# A nanobody against a putative pre-16S rRNA nuclease

The binder covers a surface made of aromatic side chains along a strand and its adjoining loop, bordered by acidic groups and arginines. This surface belongs to a putative pre-16S rRNA nuclease from the Parcubacteria group. All structures and binding verdicts here are computed, and none has been tested by experiment.

Target: MVILGLDYGDRYVGVALTDPDGEFTYRFGTIDQKRDDVLEEVQILIEEESVKKIVVGMPQGLRANETEQTQKTRAFVERLREEFGDTIELAEQTEIFSSAEARRIIEEEGGRKEEEHAEAARLVLESYIKKEIIKK

Starting nanobody: EVQLVESGGGVVQPGGSLRLSCVASRILVRDSVFAWYRQTPGNQRDWLATIDPVSRSGYADSVKGRFTVSRDNAKNTVYLQMNSLRPEDTALYYCRDIRNRYWGQGTLVTVSS

Predicted structure:
């Protein structure tokens, strides 16, 4: 199954996908919310890639440490659930190191800063898949 | 106006090899994710292999060990090396630029005695 990974931010949403077998993860790209509607772009990906599951990176938020970003991400997950929840499975993956690790990877490649969000989404997907394998 | 041009298809005997090429224009291969698909008449396109900008790759089980996806950034080209070909590999082969949502025209591979 194809799994879609999302790294939600104020302006940019990082996007990653798996291959159809759900094993290989890759950076798809970044949605600029000043230009595009994120729900419309996700709908297109669901249709074109036959996505069955969406994993959203959740900023590290213990109950006592909820940040504004955590609240915004939770609201985004609820919008996804309202729009796609009848046909798409939604999961959350806690981000402990995704943004910082994504930055290091992109810097090592000499890549553009805009790729950081897509790489963060890929790391979220990779962590989710690894945990699902361990549970079995 | 991205264009992907596949070539290298042809007729080959079982057990033979072919290398398909996908030459991109108006974009840099190094900046996108590419995949190979194939299609037989009356069927949906089947995913075969994907390669990302840092040359990480993944393969469908049906071709793993026989097919290799690669790229040459200097030639702006993505390749599919196909070894140990079988009659069931007969299909129209497509290159796809995933990030830009573009398909090539396809190149025909026929594996026949």
């Amino acid at each position: 199954m194809v799994i879609l990974g999302l790294d939600y931010g104020d302006r940019y949403v990082g996007v990653a996908l798996t291959d159809p077998d759900g094993e290989f993860t890759y950076r798809f790209g970044t949605i600029d919310q000043k230009r595009d509607d994120v729900l419309e772009e996700v709908q297109i990906l669901i249709e074109e890639e036959s996505v069955k599951k969406i994993v959203v990176g959740m900023p590290q938020g213990l109950r006592a440490n909820e940040t504004e970003q955590t609240q915004k991400t939770r609201a985004f997950v609820e919008r996804l659930r309202e729009e796609f929840g009848d046909t798409i499975e939604l999961a959350e993956q806690t981000e402990i190191f995704s943004s910082a690790e994504a930055r290091r990877i992109i810097e090592e490649e000499g890549g553009r800063k805009e790729e950081e969000h897509a790489e963060a989404a890929r790391l979220v997907l990779e962590s989710y898949i690894k945990k699902e394998i361990i549970k079995k | 106006e991205v264009q992907l041009v596949e070539s290298g298809g042809g007729v080959v005997q079982p057990g033979g090899s072919l290398r398909l090429s996908c030459v991109a224009s108006r974009i840099l291969v190094r900046d996108s994710v590419f995949a190979w698909y194939r299609q037989t008449p009356g069927n949906q396109r089947d995913w075969l292999a994907t390669i990302d900008p840092v040359s990480r790759s993944g393969y469908a089980d049906s071709v793993k060990g026989r097919f290799t996806v690669s790229r040459d950034n200097a030639k702006n080209t993505v390749y599919l090396q196909m070894n140990s070909l079988r009659p069931e590999d007969t299909a129209l082969y497509y290159c796809r630029d995933i990030r830009n949502r573009y398909w090539g025209q396809g190149t025909l591979v026929t594996v026949s005695s």

Residues are numbered sequentially along each chain, without an antibody numbering scheme. Edits are always to the binder, and each design is made from, and compared with, the best design so far.

## CDR2 and its neighbours

Should Y59→G be prioritized when choosing which binders to make?

Result: No particular reason; predicted binding is about unchanged. In CDR2, both tyrosine and glycine only graze target D21, so the ring probably adds little. Binder R56 gains a salt bridge to target E119, without evident benefit. Y59 stays.

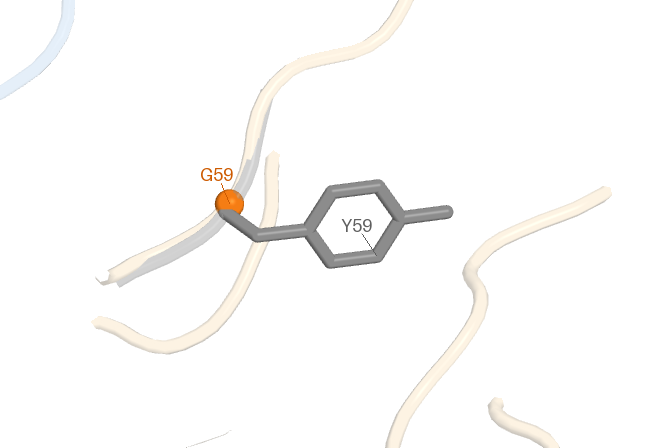
Y59→G, with no target residue near enough to draw; close-ups show old side chains in gray, new ones in orange and target residues in blue. Each close-up shows one of several predicted models, with close polar atoms joined by dashes; the description keeps to bonds found in a majority of the models.

How is binding affected by R56→I?

Result: Very negatively, the prediction says. This CDR2 arginine lies against target F24 and R122, despite sharing the charge of target R27 and R122. With isoleucine, no reliable pose emerges. A branched, nonpolar side chain may suit this charged edge poorly. R56 stays.

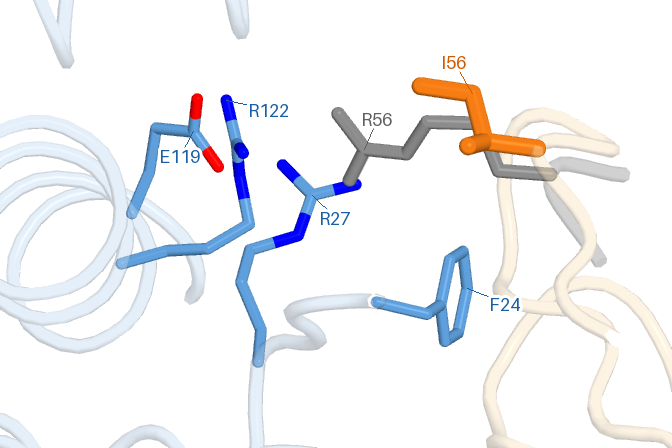
R56→I beside target F24, R27, E119 and R122.

After S57→T + G58→F + I98→L, how well does this binder bind?

Result: Probably far less well. Binder S57 and G58 in CDR2 only brush target F24, while I98 in CDR3 rests on target Y26 and F28. The variant cannot be placed confidently, and no single edit can be blamed. None is kept.

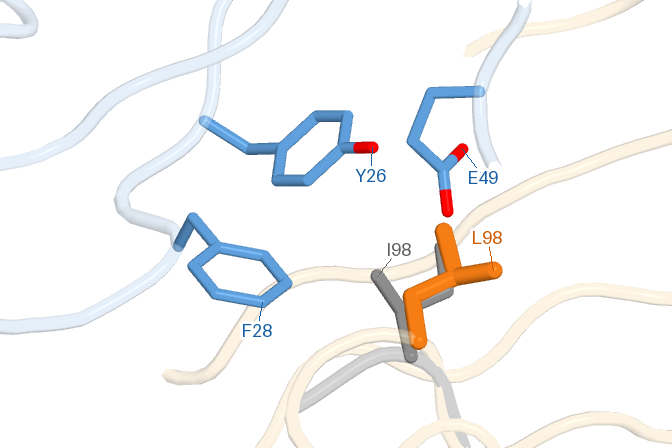
I98→L, laid onto the earlier pose, with target Y26, F28 and E49.

Compared with the best design so far, does R30→S + P53→I + R56→S improve binding?

Result: Yes, predicted binding improves. Binder position 30 in CDR1 makes no steady contact either way. In CDR2, I53 packs against target R27 and E115, where proline made no lasting contact. S56 still touches target F24 but removes a positive charge near the target's arginines, and binder D52 gains a salt bridge and a backbone hydrogen bond to target R27. Packing and charge relief may both help. All three edits carry forward.

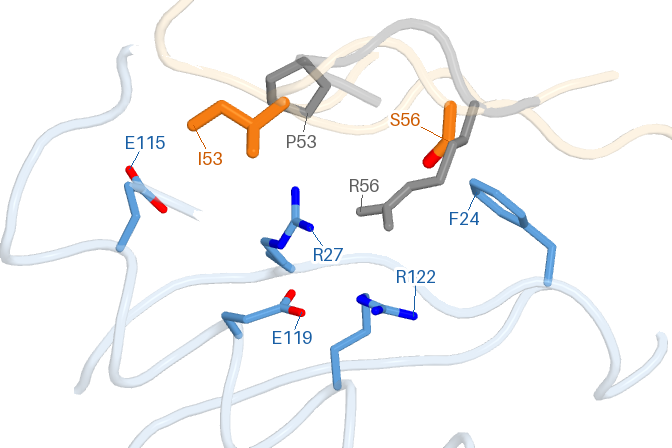
R56→S and P53→I among target F24, R27, E115 and R122.

## The aromatic strand and its flanks

Does I98→W + R99→M + R101→H give the target a stronger partner?

Result: No, a much weaker one is predicted, with no dependable pose. In CDR3, I98 packs against target Y26 and F28. R99 hydrogen-bonds to the backbone of target R27 and F28 and pairs with target E115, while R101 pairs with target E48. Removing two positive charges while adding bulk plausibly disrupts this arrangement. The edits are dropped.

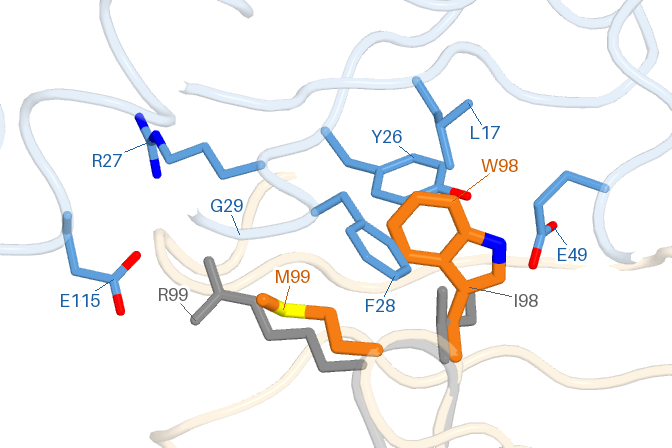
R99→M and I98→W, laid onto the earlier pose, with target Y26, R27, F28 and E115.

How would you describe the impact of V33→L + R99→I?

Result: Strongly negative, most likely. Binder V33 in CDR1 sits against target Y26, where leucine may be too large, and isoleucine cannot replace R99's salt bridge to target E115. Without a trustworthy pose, either explanation remains possible. Neither edit is kept.

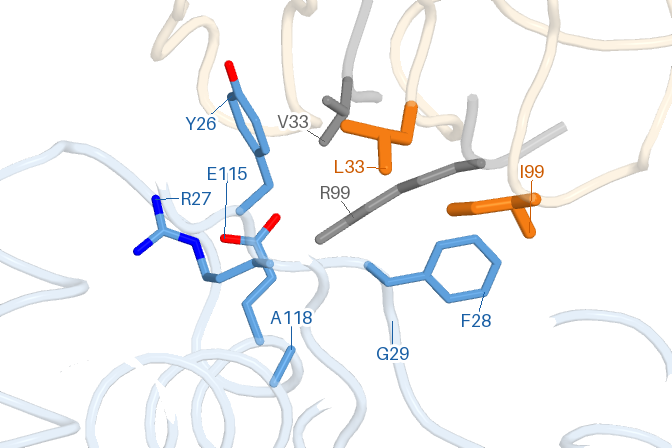
R99→I and V33→L near target Y26, F28 and E115.

Should V33→S + G58→N be prioritized?

Result: No; predicted binding falls sharply, and the binder finds no convincing pose. Serine offers target Y26 less nonpolar surface than valine, while asparagine adds a side chain where glycine skims target F24. This design cannot separate the two effects and is set aside.

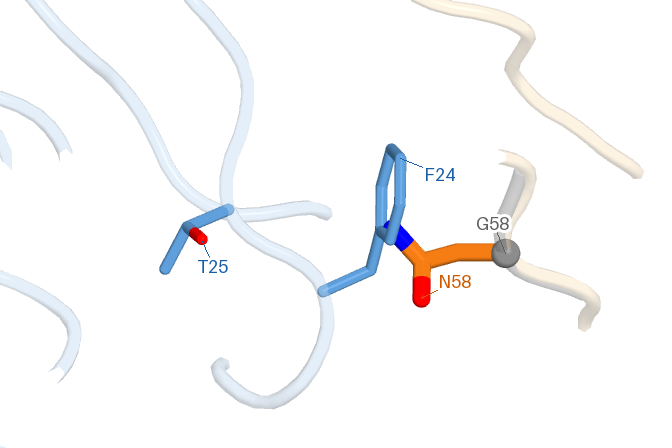
G58→N, laid onto the earlier pose, beside target F24 and T25.

How is binding affected by S56→R + R96→K?

Result: Positively, in the model. The restored R56 packs against target F24, again near the like-charged target R122. In CDR3, K96 keeps arginine's salt bridge to target E49. Binder D52 trades target Y26 and R27 for F24, and binder R101 gains packing against target I44. These mixed changes do not clearly explain the gain. Both edits carry forward.

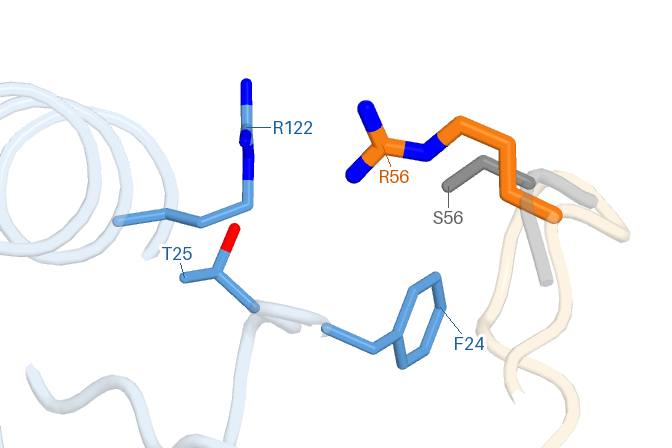
S56→R beside target F24, T25 and R122.

After R99→L, how well does this binder bind?

Result: Probably far less well. Leucine still packs against target F28 but loses the hydrogen bond to its backbone and the salt bridge to target E115. Elsewhere, binder D31 and R101 lose contacts with target R112 and I44, respectively. This single edit suggests that position 99 needs arginine's polar, charged tip as well as its packing. R99 stays.

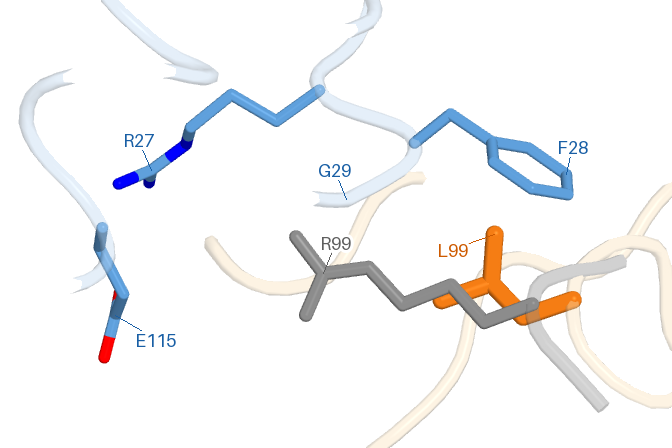
R99→L with target R27, F28, G29 and E115.

## CDR1 and the surrounding loops

Compared with the best design so far, does D31→N improve binding?

Result: No, predicted binding is on a par. This CDR1 residue exchanges a salt bridge with target R112 for a hydrogen bond, so its negative charge seems dispensable. D31 stays.

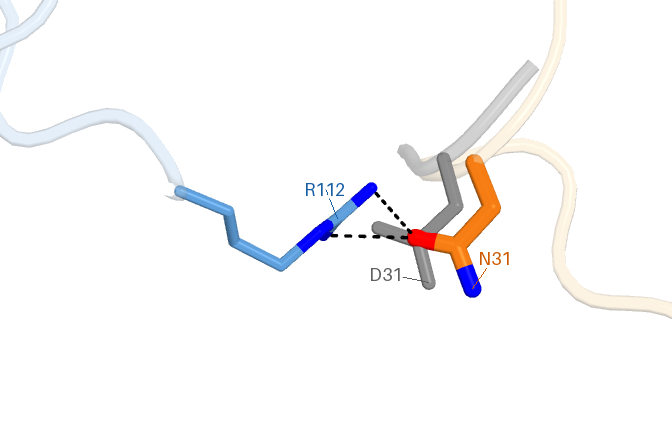
D31→N beside target R112.

Does D31→Y + I98→D give the target a stronger partner?

Result: No, a far weaker one is expected, and its pose is uncertain. Tyrosine removes the charge that pairs with target R112, while aspartate puts a charge where isoleucine meets target Y26 and F28. Since D31→N is tolerated, I98→D is the likelier cause, though it is not isolated. Both are dropped.

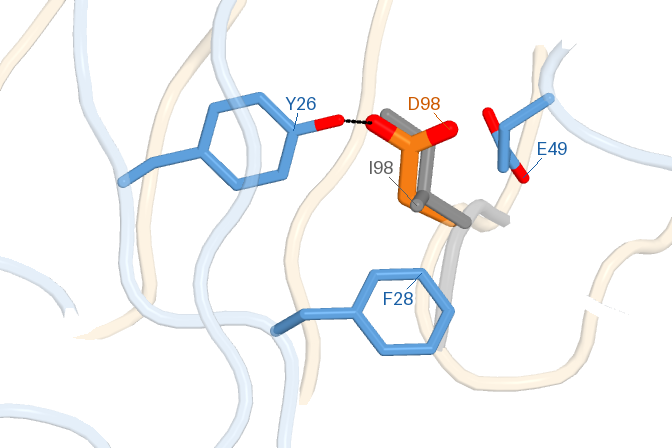
I98→D near target Y26, F28 and E49.

How would you describe the impact of T50→Y?

Result: Strongly negative, most likely. Both threonine and tyrosine at this CDR2 position pack against target F24 and Y26, but the binder now sits differently. The large ring probably does not fit the original arrangement. T50 stays.

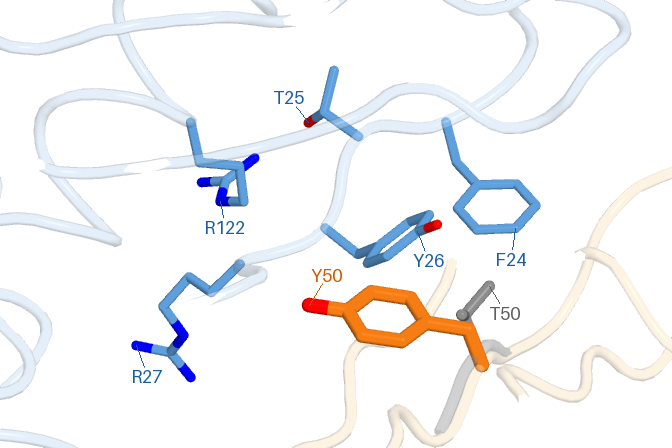
T50→Y, with the old binder laid onto the new pose, near target F24, Y26 and R27.

Should D31→Q + S57→W + G58→M be prioritized?

Result: No; predicted binding falls. Binder Q31 only grazes target R112, and W57, despite its size, hardly reaches target F24. Binder M58 does pack against that ring, but binder T50 loses contact with it. The extra bulk seems to exchange contacts more than add them. None of these edits is kept.

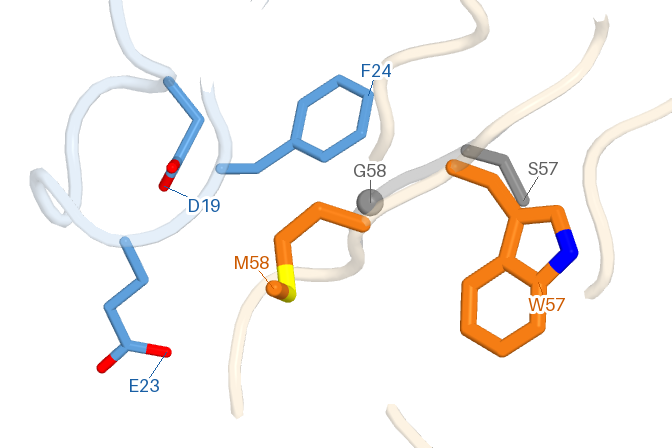
G58→M and S57→W near target D19, E23 and F24.

How is binding affected by V33→F + D52→N + S57→N?

Result: Very negatively, by prediction, with no credible pose. Phenylalanine may crowd target Y26, which valine contacts. In CDR2, D52 packs against target F24 and S57 brushes it, so the two asparagines could also contribute. All three edits are dropped.

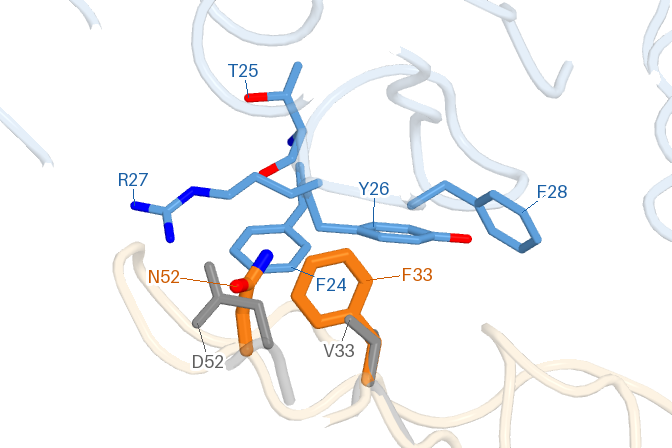
V33→F and D52→N, laid onto the earlier pose, with target F24, Y26 and R27.

After V33→Y + K96→R, how well does this binder bind?

Result: Probably much less well, and no pose can be trusted. Arginine at binder position 96 pairs with target E49 in earlier designs, as lysine does now. Suspicion therefore falls on the bulky tyrosine facing target Y26. Neither edit is kept.

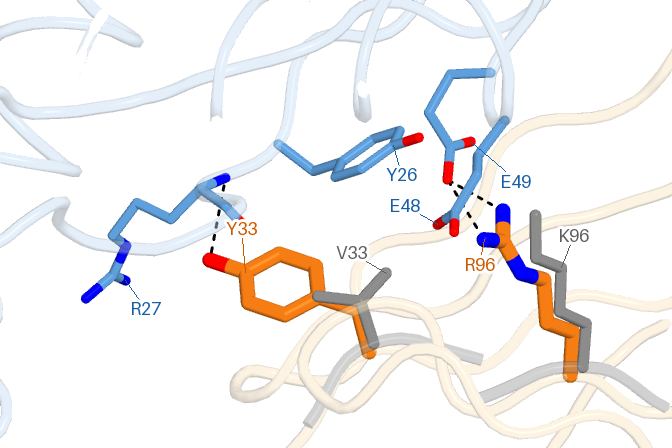
V33→Y and K96→R with target Y26, R27, E48 and E49.

Compared with the best design so far, does D31→R improve binding?

Result: No, computed binding is about level. A salt bridge to target R112 gives way to neighbouring like charges at no evident cost, suggesting that this contact matters little. D31 stays.

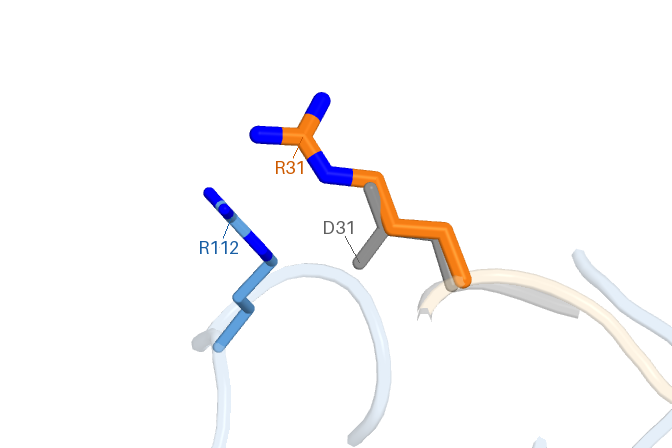
D31→R beside target R112.

## The acidic borders

Does G58→N give the target a stronger partner?

Result: Yes, a stronger one is predicted. Where glycine only skims target F24, asparagine packs against it and hydrogen-bonds to target D19 and D21. Binder T50 also trades its packing on target F24 for a hydrogen bond to target D19. A compact hydrogen-bond donor seems well suited to this acidic loop. That points to V33→S as the problem in the earlier pairing, although the background differed. N58 carries forward.

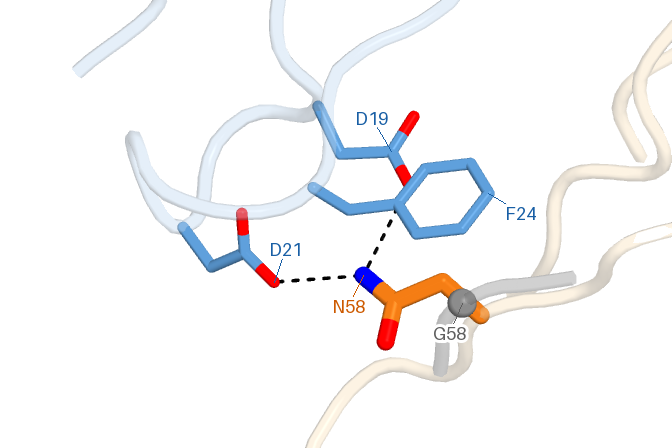
G58→N with target D19, D21 and F24.

How would you describe the impact of D31→E + R99→Q + R101→K?

Result: Strongly negative, most likely. Binder E31 has no steady contact with the target. Q99 keeps the packing and backbone hydrogen bond at target F28 but loses the salt bridge to target E115. K101 still touches target E48 but loses the salt bridge to target E41 and the packing against I44. Given the tolerance at position 31, the CDR3 edits are the likelier causes. None is kept.

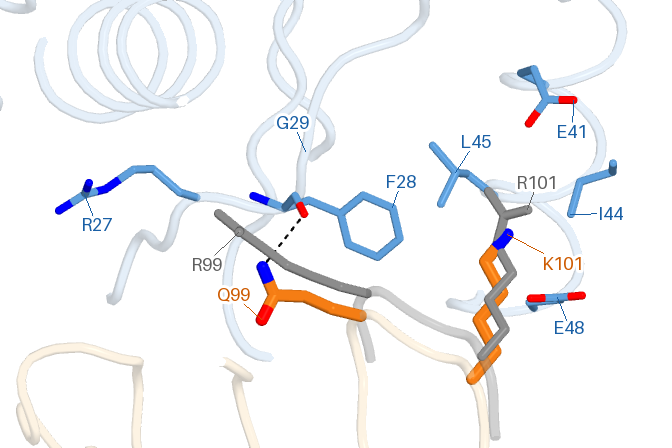
R101→K and R99→Q near target F28, E41, I44 and E48.

## What this target wants

The best design overall carries R30→S + P53→I + G58→N + R96→K. It is predicted to bind far better than the starting nanobody, with a confidently modelled interface.

Final nanobody: EVQLVESGGGVVQPGGSLRLSCVASRILVSDSVFAWYRQTPGNQRDWLATIDIVSRSNYADSVKGRFTVSRDNAKNTVYLQMNSLRPEDTALYYCKDIRNRYWGQGTLVTVSS

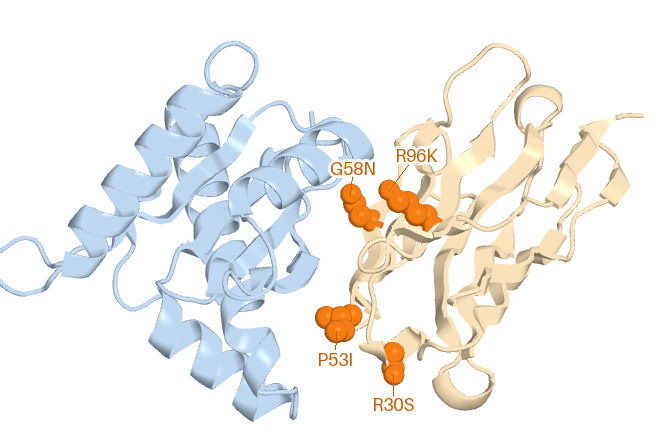
The final complex, with the target pale blue, the binder pale orange and side chains that differ from the start as orange spheres.

The predictions favor modestly sized side chains against target Y26 and F28: binder V33, T50 and I98. Every design altering one of them fares much worse, though only T50 is changed alone. Framework W47 covers target D19 and P20 and is never varied.

Around this centre, they favor positive charges in CDR3. Binder R99 reaches target E115 and the F28 backbone, K96 pairs with target E48 and E49, and R101 with target E41. In CDR2, they favor the small polar N58 at target D19 and D21. The best design also has I53 against target R27 and R56 against target F24, though neither benefit is isolated. Binder positions 31 and 59 appear forgiving.

The predictions argue against large aromatic rings at binder positions 33 and 50, isoleucine at 56, a charge at 98 and an uncharged residue at 99.